# A nanobody against a bacterial GIY-YIG domain

The binder covers a patch of strand and the flanking helices on a bacterial GIY-YIG domain-containing protein. Every structure here, and every gain, loss or neutral effect, is a computational estimate rather than a measurement.

Target: MSGEEGYYIYILSCSDGTLYTGSTNNLLARLEKHNQGEGARYTRGRRPVTLVYSEFAASKSDALKRERQIKKMTRAAKLALIK

Starting nanobody: EVQLLESGGGLVQAGDSLRLSCAASGRTLSNYIMGWFRQAPGKEREFVAAISWRFAGTYYADSVKGRFTISRDNAKNTVYLQMNSLKPEDTAIYYCAARFLLRGGRLGSEGRYAYWGQGTQVTVSS

Modelled complex:
């Protein structure tokens, strides 16, 4: 676990209009992986993806908890968070 | 420093199309998200569309989805907004804006955009 507190939870809008939620300690590298087809199976066929939301978390544990919370949201709730 | 200049606005009738351009200068845009915002008379400025320069991913406000298309031309350092099926409620000053790709928060939050153009007027008569 990094001693830096630079964890991010993010939402991507995929090319098919669906949303993908993840977390990372390096947002740019993760975005590059997603758009290169190496980020996740879900996003590989739905590129390009667009970063539409991100938030900072104080720790990896907080980021993972928040990621799970967001993943359980309905599409409508996620869209309200983005906008 | 990034300088943005919009063009292509004008007066059109409902149902017409217009293409707005945003010419960028000053530095490479590879680490930026480019966006279009608009402000109708008496209303707050609202998000319209955005494109990631590096990844070409796009995102649209619900009110314009399916009618507007954002695109970019790397060689010309220019972002475009193709506006089809225009409605009177699309009447506004349209602003081009840029934000750093890794700036957190909502994509549509105008406060996250560091550079702004002066705007171009689009008027759609019924």
């Amino acid at each position: 676990m990094s001693g830096e507190e630079g964890y991010y939870i993010y939402i991507l809008s995929c090319s098919d209009g669906t949303l993908y939620t993840g977390s990372t300690n390096n947002l740019l590298a993760r975005l590059e992986k997603h758009n290169q087809g190496e980020g996740a199976r879900y996003t590989r066929g739905r590129r390009p993806v667009t970063l539409v939301y991100s938030e900072f978390a104080a720790s990896k544990s907080d980021a993972l908890k928040r990621e799970r919370q967001i993943k359980k949201m309905t599409r409508a709730a996620k869209l309200a968070l983005i906008k | 420093e990034v300088q943005l200049l919009e063009s292509g606005g004008g007066l059109v009738q409902a149902g017409d199309s217009l293409r707005l351009s945003c010419a960028a200068s000053g530095r490479t845009l590879s680490n930026y998200i480019m966006g279009w915002f608009r402000q109708a008379p008496g209303k707050e400025r609202e998000f319209v569309a955005a494109i990631s320069w590096r990844f070409a991913g796009t995102y649209y406000a619900d009110s314009v989805k399916g009618r507007f298309t954002i695109s970019r031309d790397n060689a010309k350092n220019t972002v475009y907004l193709q506006m089809n099926s225009l409605k009177p409620e699309d009447t506004a000053i349209y602003y081009c804006a840029a934000r750093f790709l890794l700036r957190g928060g909502r994509l549509g939050s105008e406060g996250r955009y560091a550079y702004w153009g002066q705007g171009t007027q689009v008027t759609v008569s019924s």

Numbering is sequential along each chain, not by an antibody scheme. Substitutions are all in the binder, and each variant is compared with the working design, the best so far.

## G57→Q

G57, in CDR2, grazes target P48, V49 and T50. What is glutamine predicted to do to the interaction?

Result: It loosens it. No reliable pose emerges; glutamine may be too bulky here.

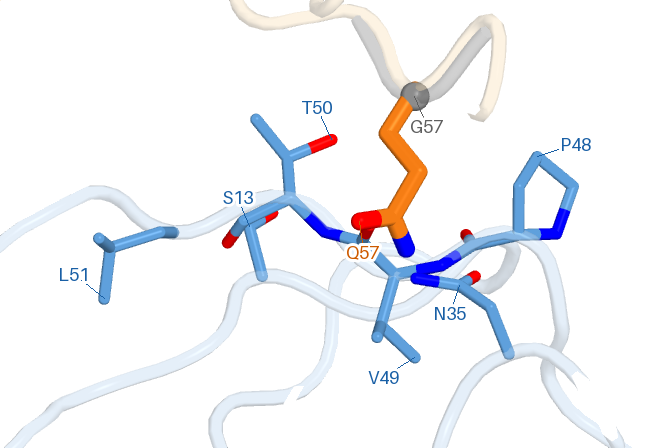
G57→Q overlaid on the earlier pose near target P48–T50, with the old residue gray, the new orange and the target blue. Each close-up shows one of several predicted models, with close polar atoms joined by dashes; the text follows the consensus of the predictions, so the two can differ.

## Y59→M

Y59, in CDR2, rests against target S13, V52 and I82. In which direction does methionine move predicted binding?

Result: Downward, with no dependable pose. A flexible chain probably replaces the broad ring poorly.

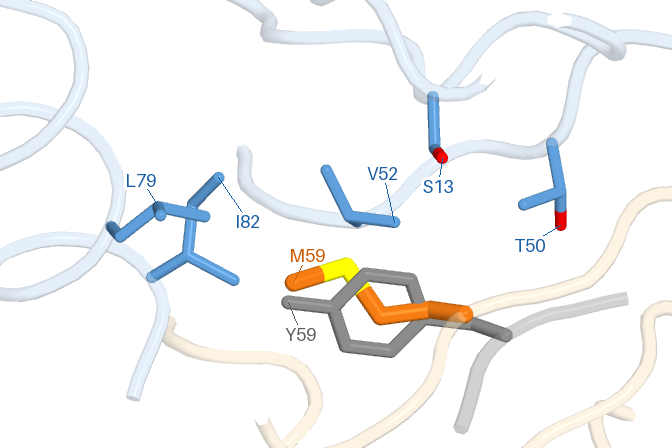
Y59→M beside target S13, V52 and I82.

## R99→I

R99, in CDR3, has no lasting target contact. With isoleucine, is computed binding increased, decreased or unchanged?

Result: Greatly increased, and R99→I is carried forward. I99 makes no lasting contact either, but the backbones of binder G104 and G105 gain hydrogen bonds to target S54. Binder G108 forms a backbone bond with target I82, which binder R106 stops packing against. The benefit seems indirect, perhaps through the shape of CDR3.

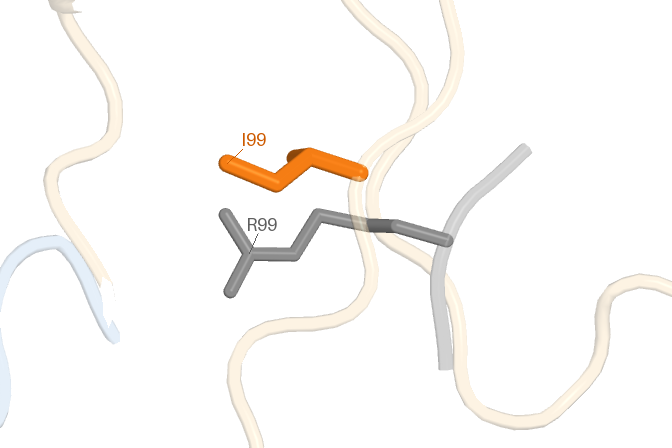
R99→I, with no target residue near enough to draw.

## L102→I

L102, in CDR3, brushes target Y8, L27, L28, L31 and L51. Is isoleucine estimated to strengthen, weaken or preserve binding?

Result: It weakens binding, by this estimate. I102 packs against target L28 and binder R106 regains target I82, but binder G104 loses its bond to target S54. Branching nearer the backbone may shift the loop.

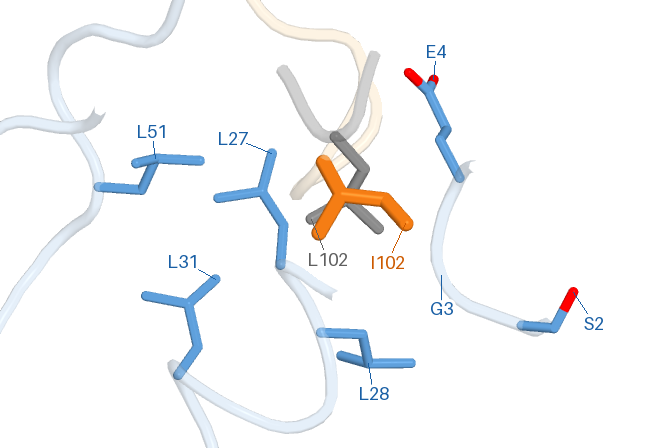
L102→I near target L27, L28, L31 and L51.

## G57→A

G57 lies lightly against target P48–T50. Is alanine expected to enhance or reduce affinity?

Result: It is expected to reduce it sharply, and the pose is uncertain. Even a methyl seems unwelcome, suggesting tight space or a backbone shape that needs glycine.

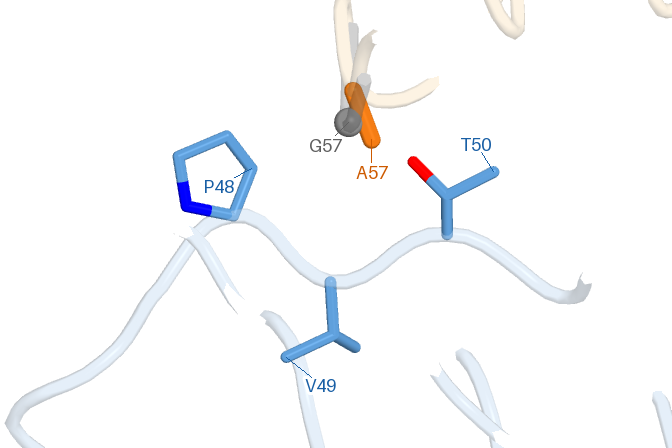
G57→A beside target P48, V49 and T50.

## Y59→S

Y59 covers target S13, V52 and I82. True or false: serine would cost the binder some predicted binding.

Result: True, much is lost. No convincing pose remains. Serine offers a hydroxyl but presumably cannot cover the nonpolar side chains.

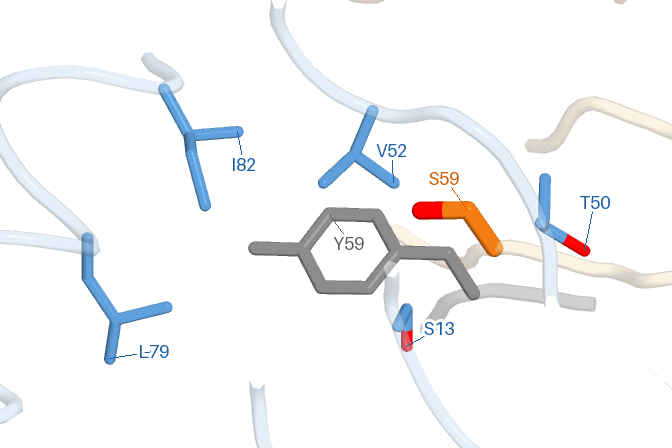
Y59→S near target S13, V52 and I82.

## G57→Y

G57 only skims target P48–T50. What does tyrosine do to the modelled interaction?

Result: It loosens it greatly, leaving no trustworthy pose. With three very different side chains all faring worse, glycine itself appears to matter.

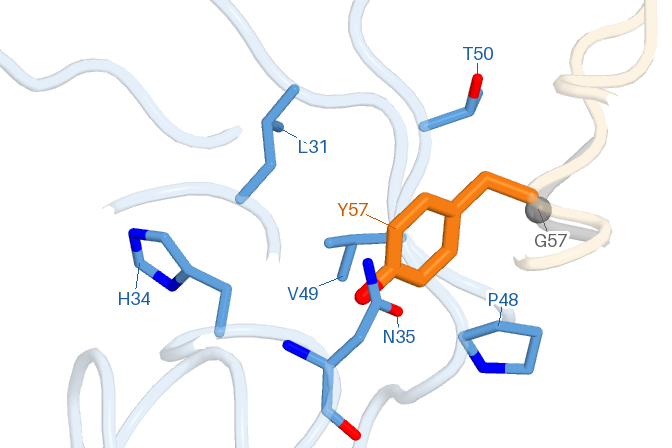
G57→Y overlaid on the earlier pose near target L31, H34, N35 and P48–T50.

## T58→S

T58, in CDR2, now makes only slight contact with target S13 and T50. Which way, if any, does serine shift predicted binding?

Result: Steeply downward. The backbone of S58 bonds to target T50, while binder G105 loses one bond to target S54. These changes hardly explain so large a drop.

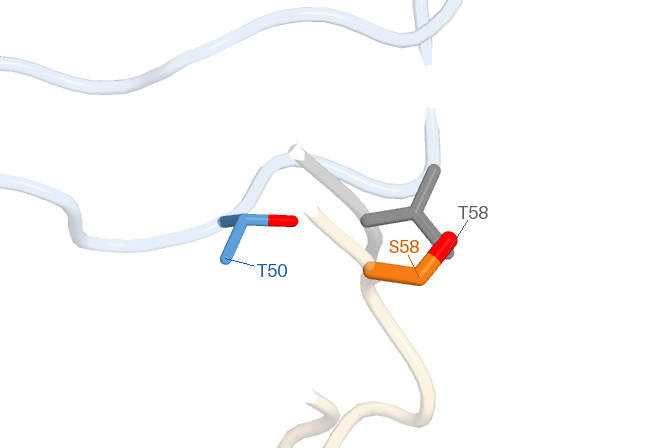
T58→S beside target T50.

## L107→Q

L107, in CDR3, pairs backbones with target V52 and packs against it. Classify glutamine's computed effect on binding: increased, decreased or unchanged?

Result: Greatly decreased, with no reliable pose. A polar amide is probably a poor partner for valine.

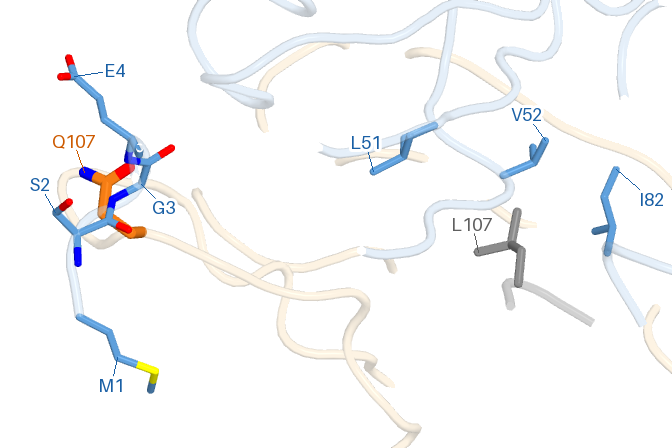
L107→Q overlaid on the earlier pose near target L51, V52 and I82.

## L102→K

L102 lightly touches target Y8 and a cluster of leucines. What is your best estimate of lysine's effect on binding?

Result: It weakens binding greatly, by this estimate. K102 just reaches target L27, and binder L101 gains packing against target L28 and L31. As with isoleucine, binder G104 loses its bond to target S54. A charge among leucines may add a further penalty.

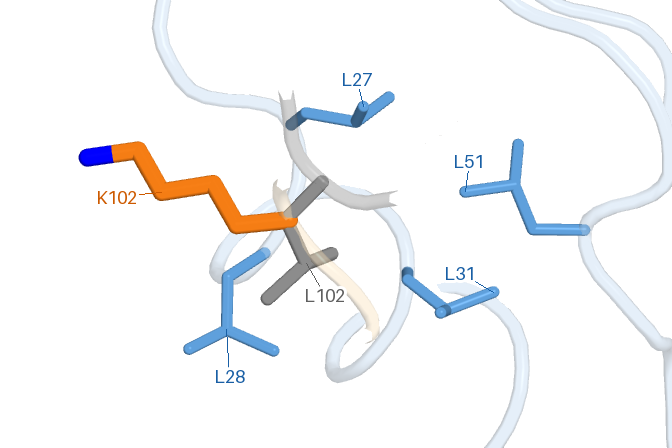
L102→K near target L27, L28, L31 and L51.

## L107→P

L107 meets target V52 through both backbone and side chain. Is proline expected to enhance or reduce affinity?

Result: A large reduction is expected, and the pose is unresolved. Proline lacks a backbone NH and leucine's reach, so it may compromise both contacts.

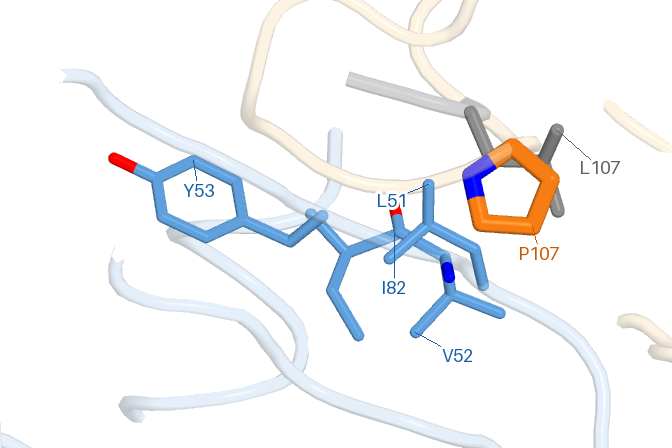
L107→P overlaid on the earlier pose near target L51–Y53 and I82.

## G104→A

The backbone of G104, in CDR3, hydrogen-bonds to target S54. True or false: alanine would cost predicted binding.

Result: False; binding is roughly retained, and the working design stays. A104 only grazes target L51–S54, and binder G105 also loses a bond to target S54. Possibly in compensation, binder T58 bonds to target S13 and binder L101 packs against target L31.

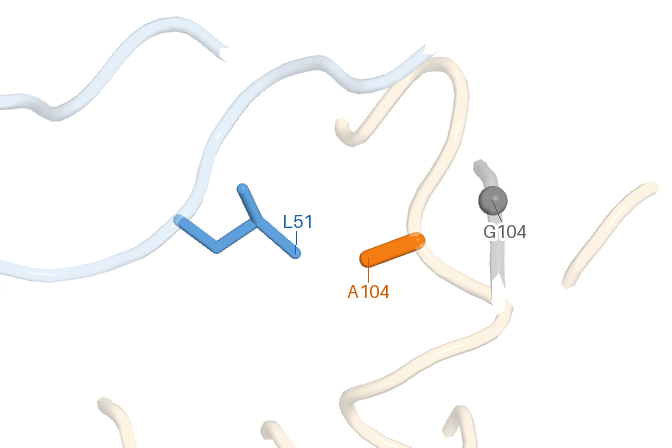
G104→A near target L51, with the old binder overlaid on the new pose.

## Y59→Q

Y59 lies across target S13, V52 and I82. What is glutamine predicted to do to the interaction?

Result: It loosens it greatly, with no dependable pose. All three replacements lack the ring, and the polar ones fare worst, suggesting a need for broad hydrophobic cover.

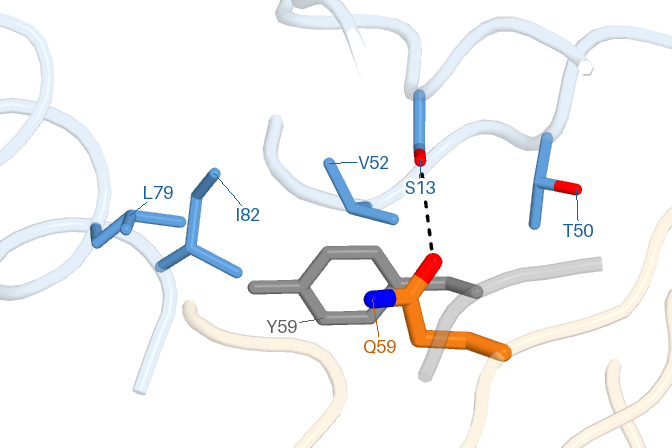
Y59→Q beside target S13, V52 and I82.

## G105→R

G105, in CDR3, hydrogen-bonds through its backbone to target S54. In which direction does arginine move computed binding?

Result: Sharply downward, and no convincing pose is found. A long, charged side chain may not fit so near the strand.

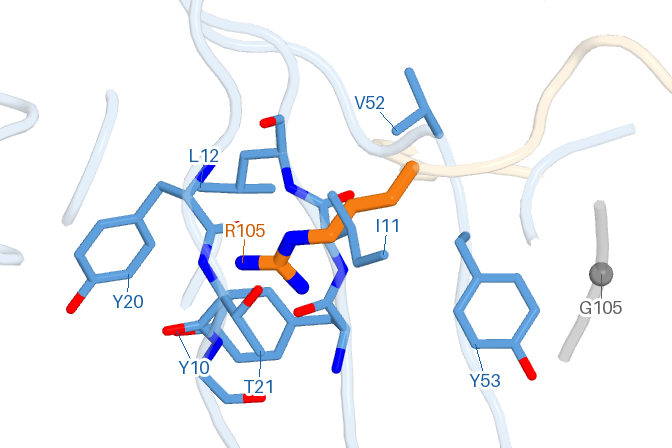
G105→R overlaid on the earlier pose near target Y10–L12, Y20–G22, V52 and Y53.

## S52→Y

Binder S52, in CDR2, has no persistent target contact. With tyrosine, is predicted binding increased, decreased or unchanged?

Result: Increased, and S52→Y joins R99→I in the working design. Y52 takes over packing against target L31 from binder F55, and binder R106 regains target I82. The ring likely reaches a hydrophobic helix surface that serine cannot.

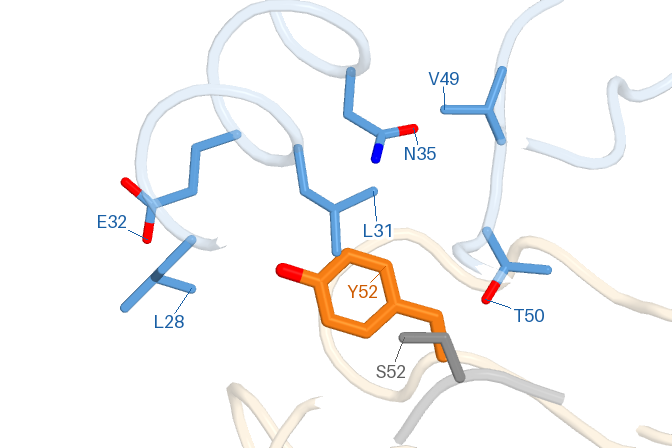
S52→Y near target L28, L31, E32 and N35.

## G105→L

G105 pairs backbones with target S54. Is leucine estimated to strengthen, weaken or preserve binding?

Result: It weakens binding, by this estimate. L105 bonds to target S54 and packs along target L51–Y53, while binder L102 gains target L27. However, binder Y52 loses target L31, and binder R106 stops packing against target I82 and K83. Bulk here seems to unsettle other contacts.

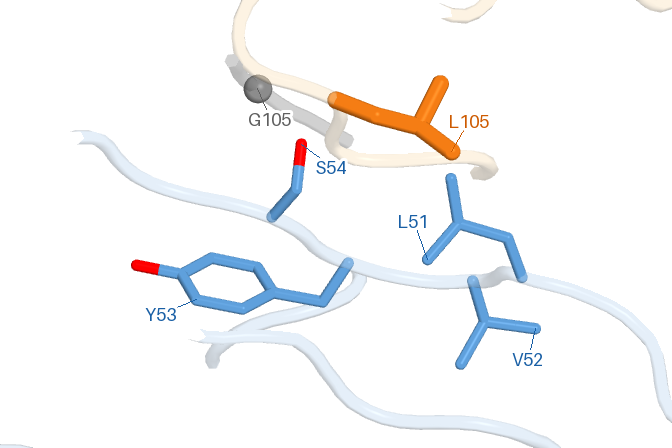
G105→L beside target L51–S54.

## R103→Y

R103, in CDR3, leans on target Y8. Is tyrosine expected to enhance or reduce affinity?

Result: It is expected to reduce it greatly, with no reliable pose. Arginine's flexibility or positive charge may suit the aromatic neighbor better than a second ring.

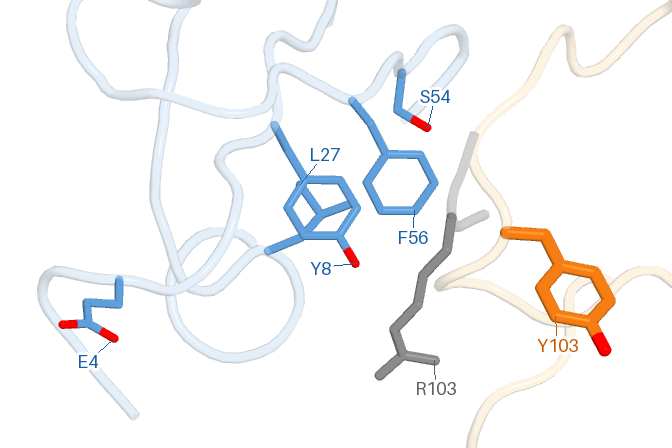
R103→Y near target E4, Y8, S54 and F56.

## S109→N

S109, in CDR3, keeps no regular contact with the target. True or false: asparagine would cost predicted binding.

Result: False; binding stays about level, and the substitution is not kept. N109 merely brushes target I82 and K83, consistent with a peripheral position.

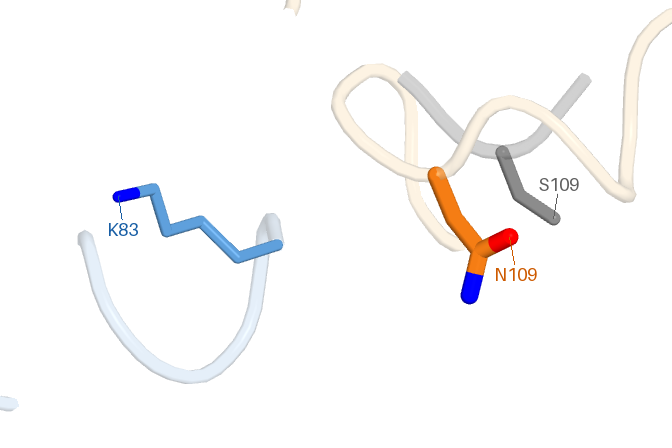
S109→N near target K83.

## What this target wants

The best design combines R99→I and S52→Y. It is predicted to bind far better than the start, though its modelled interface is only moderately certain.

Final nanobody: EVQLLESGGGLVQAGDSLRLSCAASGRTLSNYIMGWFRQAPGKEREFVAAIYWRFAGTYYADSVKGRFTISRDNAKNTVYLQMNSLKPEDTAIYYCAAIFLLRGGRLGSEGRYAYWGQGTQVTVSS

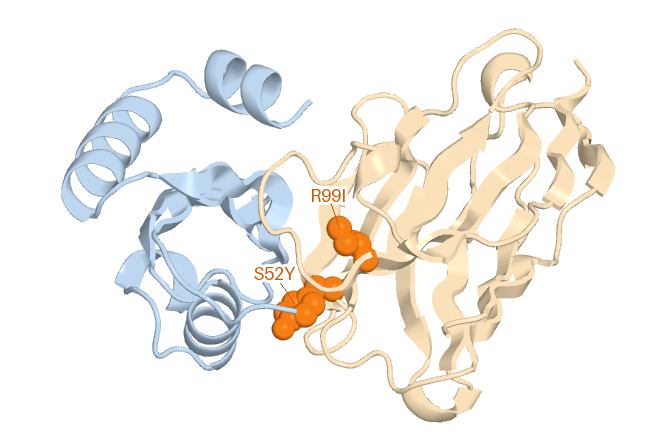
The final complex, with the target pale blue, the binder pale orange and the substituted side chains as orange spheres.

The predictions favor a CDR3 that bonds along the target's strand, with binder G105 pairing with target S54 and binder L107 with target V52. They favor leucine at binder 102 and 107 for nonpolar packing, arginine at 103 against target Y8, and isoleucine at 99, which apparently acts indirectly. Binder R106 packs against target Y53, I82 and K83, but is never varied.

In CDR2, they favor tyrosine at 59 over target S13, V52 and I82, tyrosine at 52 against target L31, and threonine at 58. Binder R54, also never varied, forms a salt bridge with target E32.

The modelled outcomes argue against side chains at binder G57, bulk at G105, loss of the Y59 ring, charge at 102, and glutamine or proline at 107. Small changes at 104 and 109 appear tolerated. A new local contact is not enough, since several variants gain one and still lose predicted binding.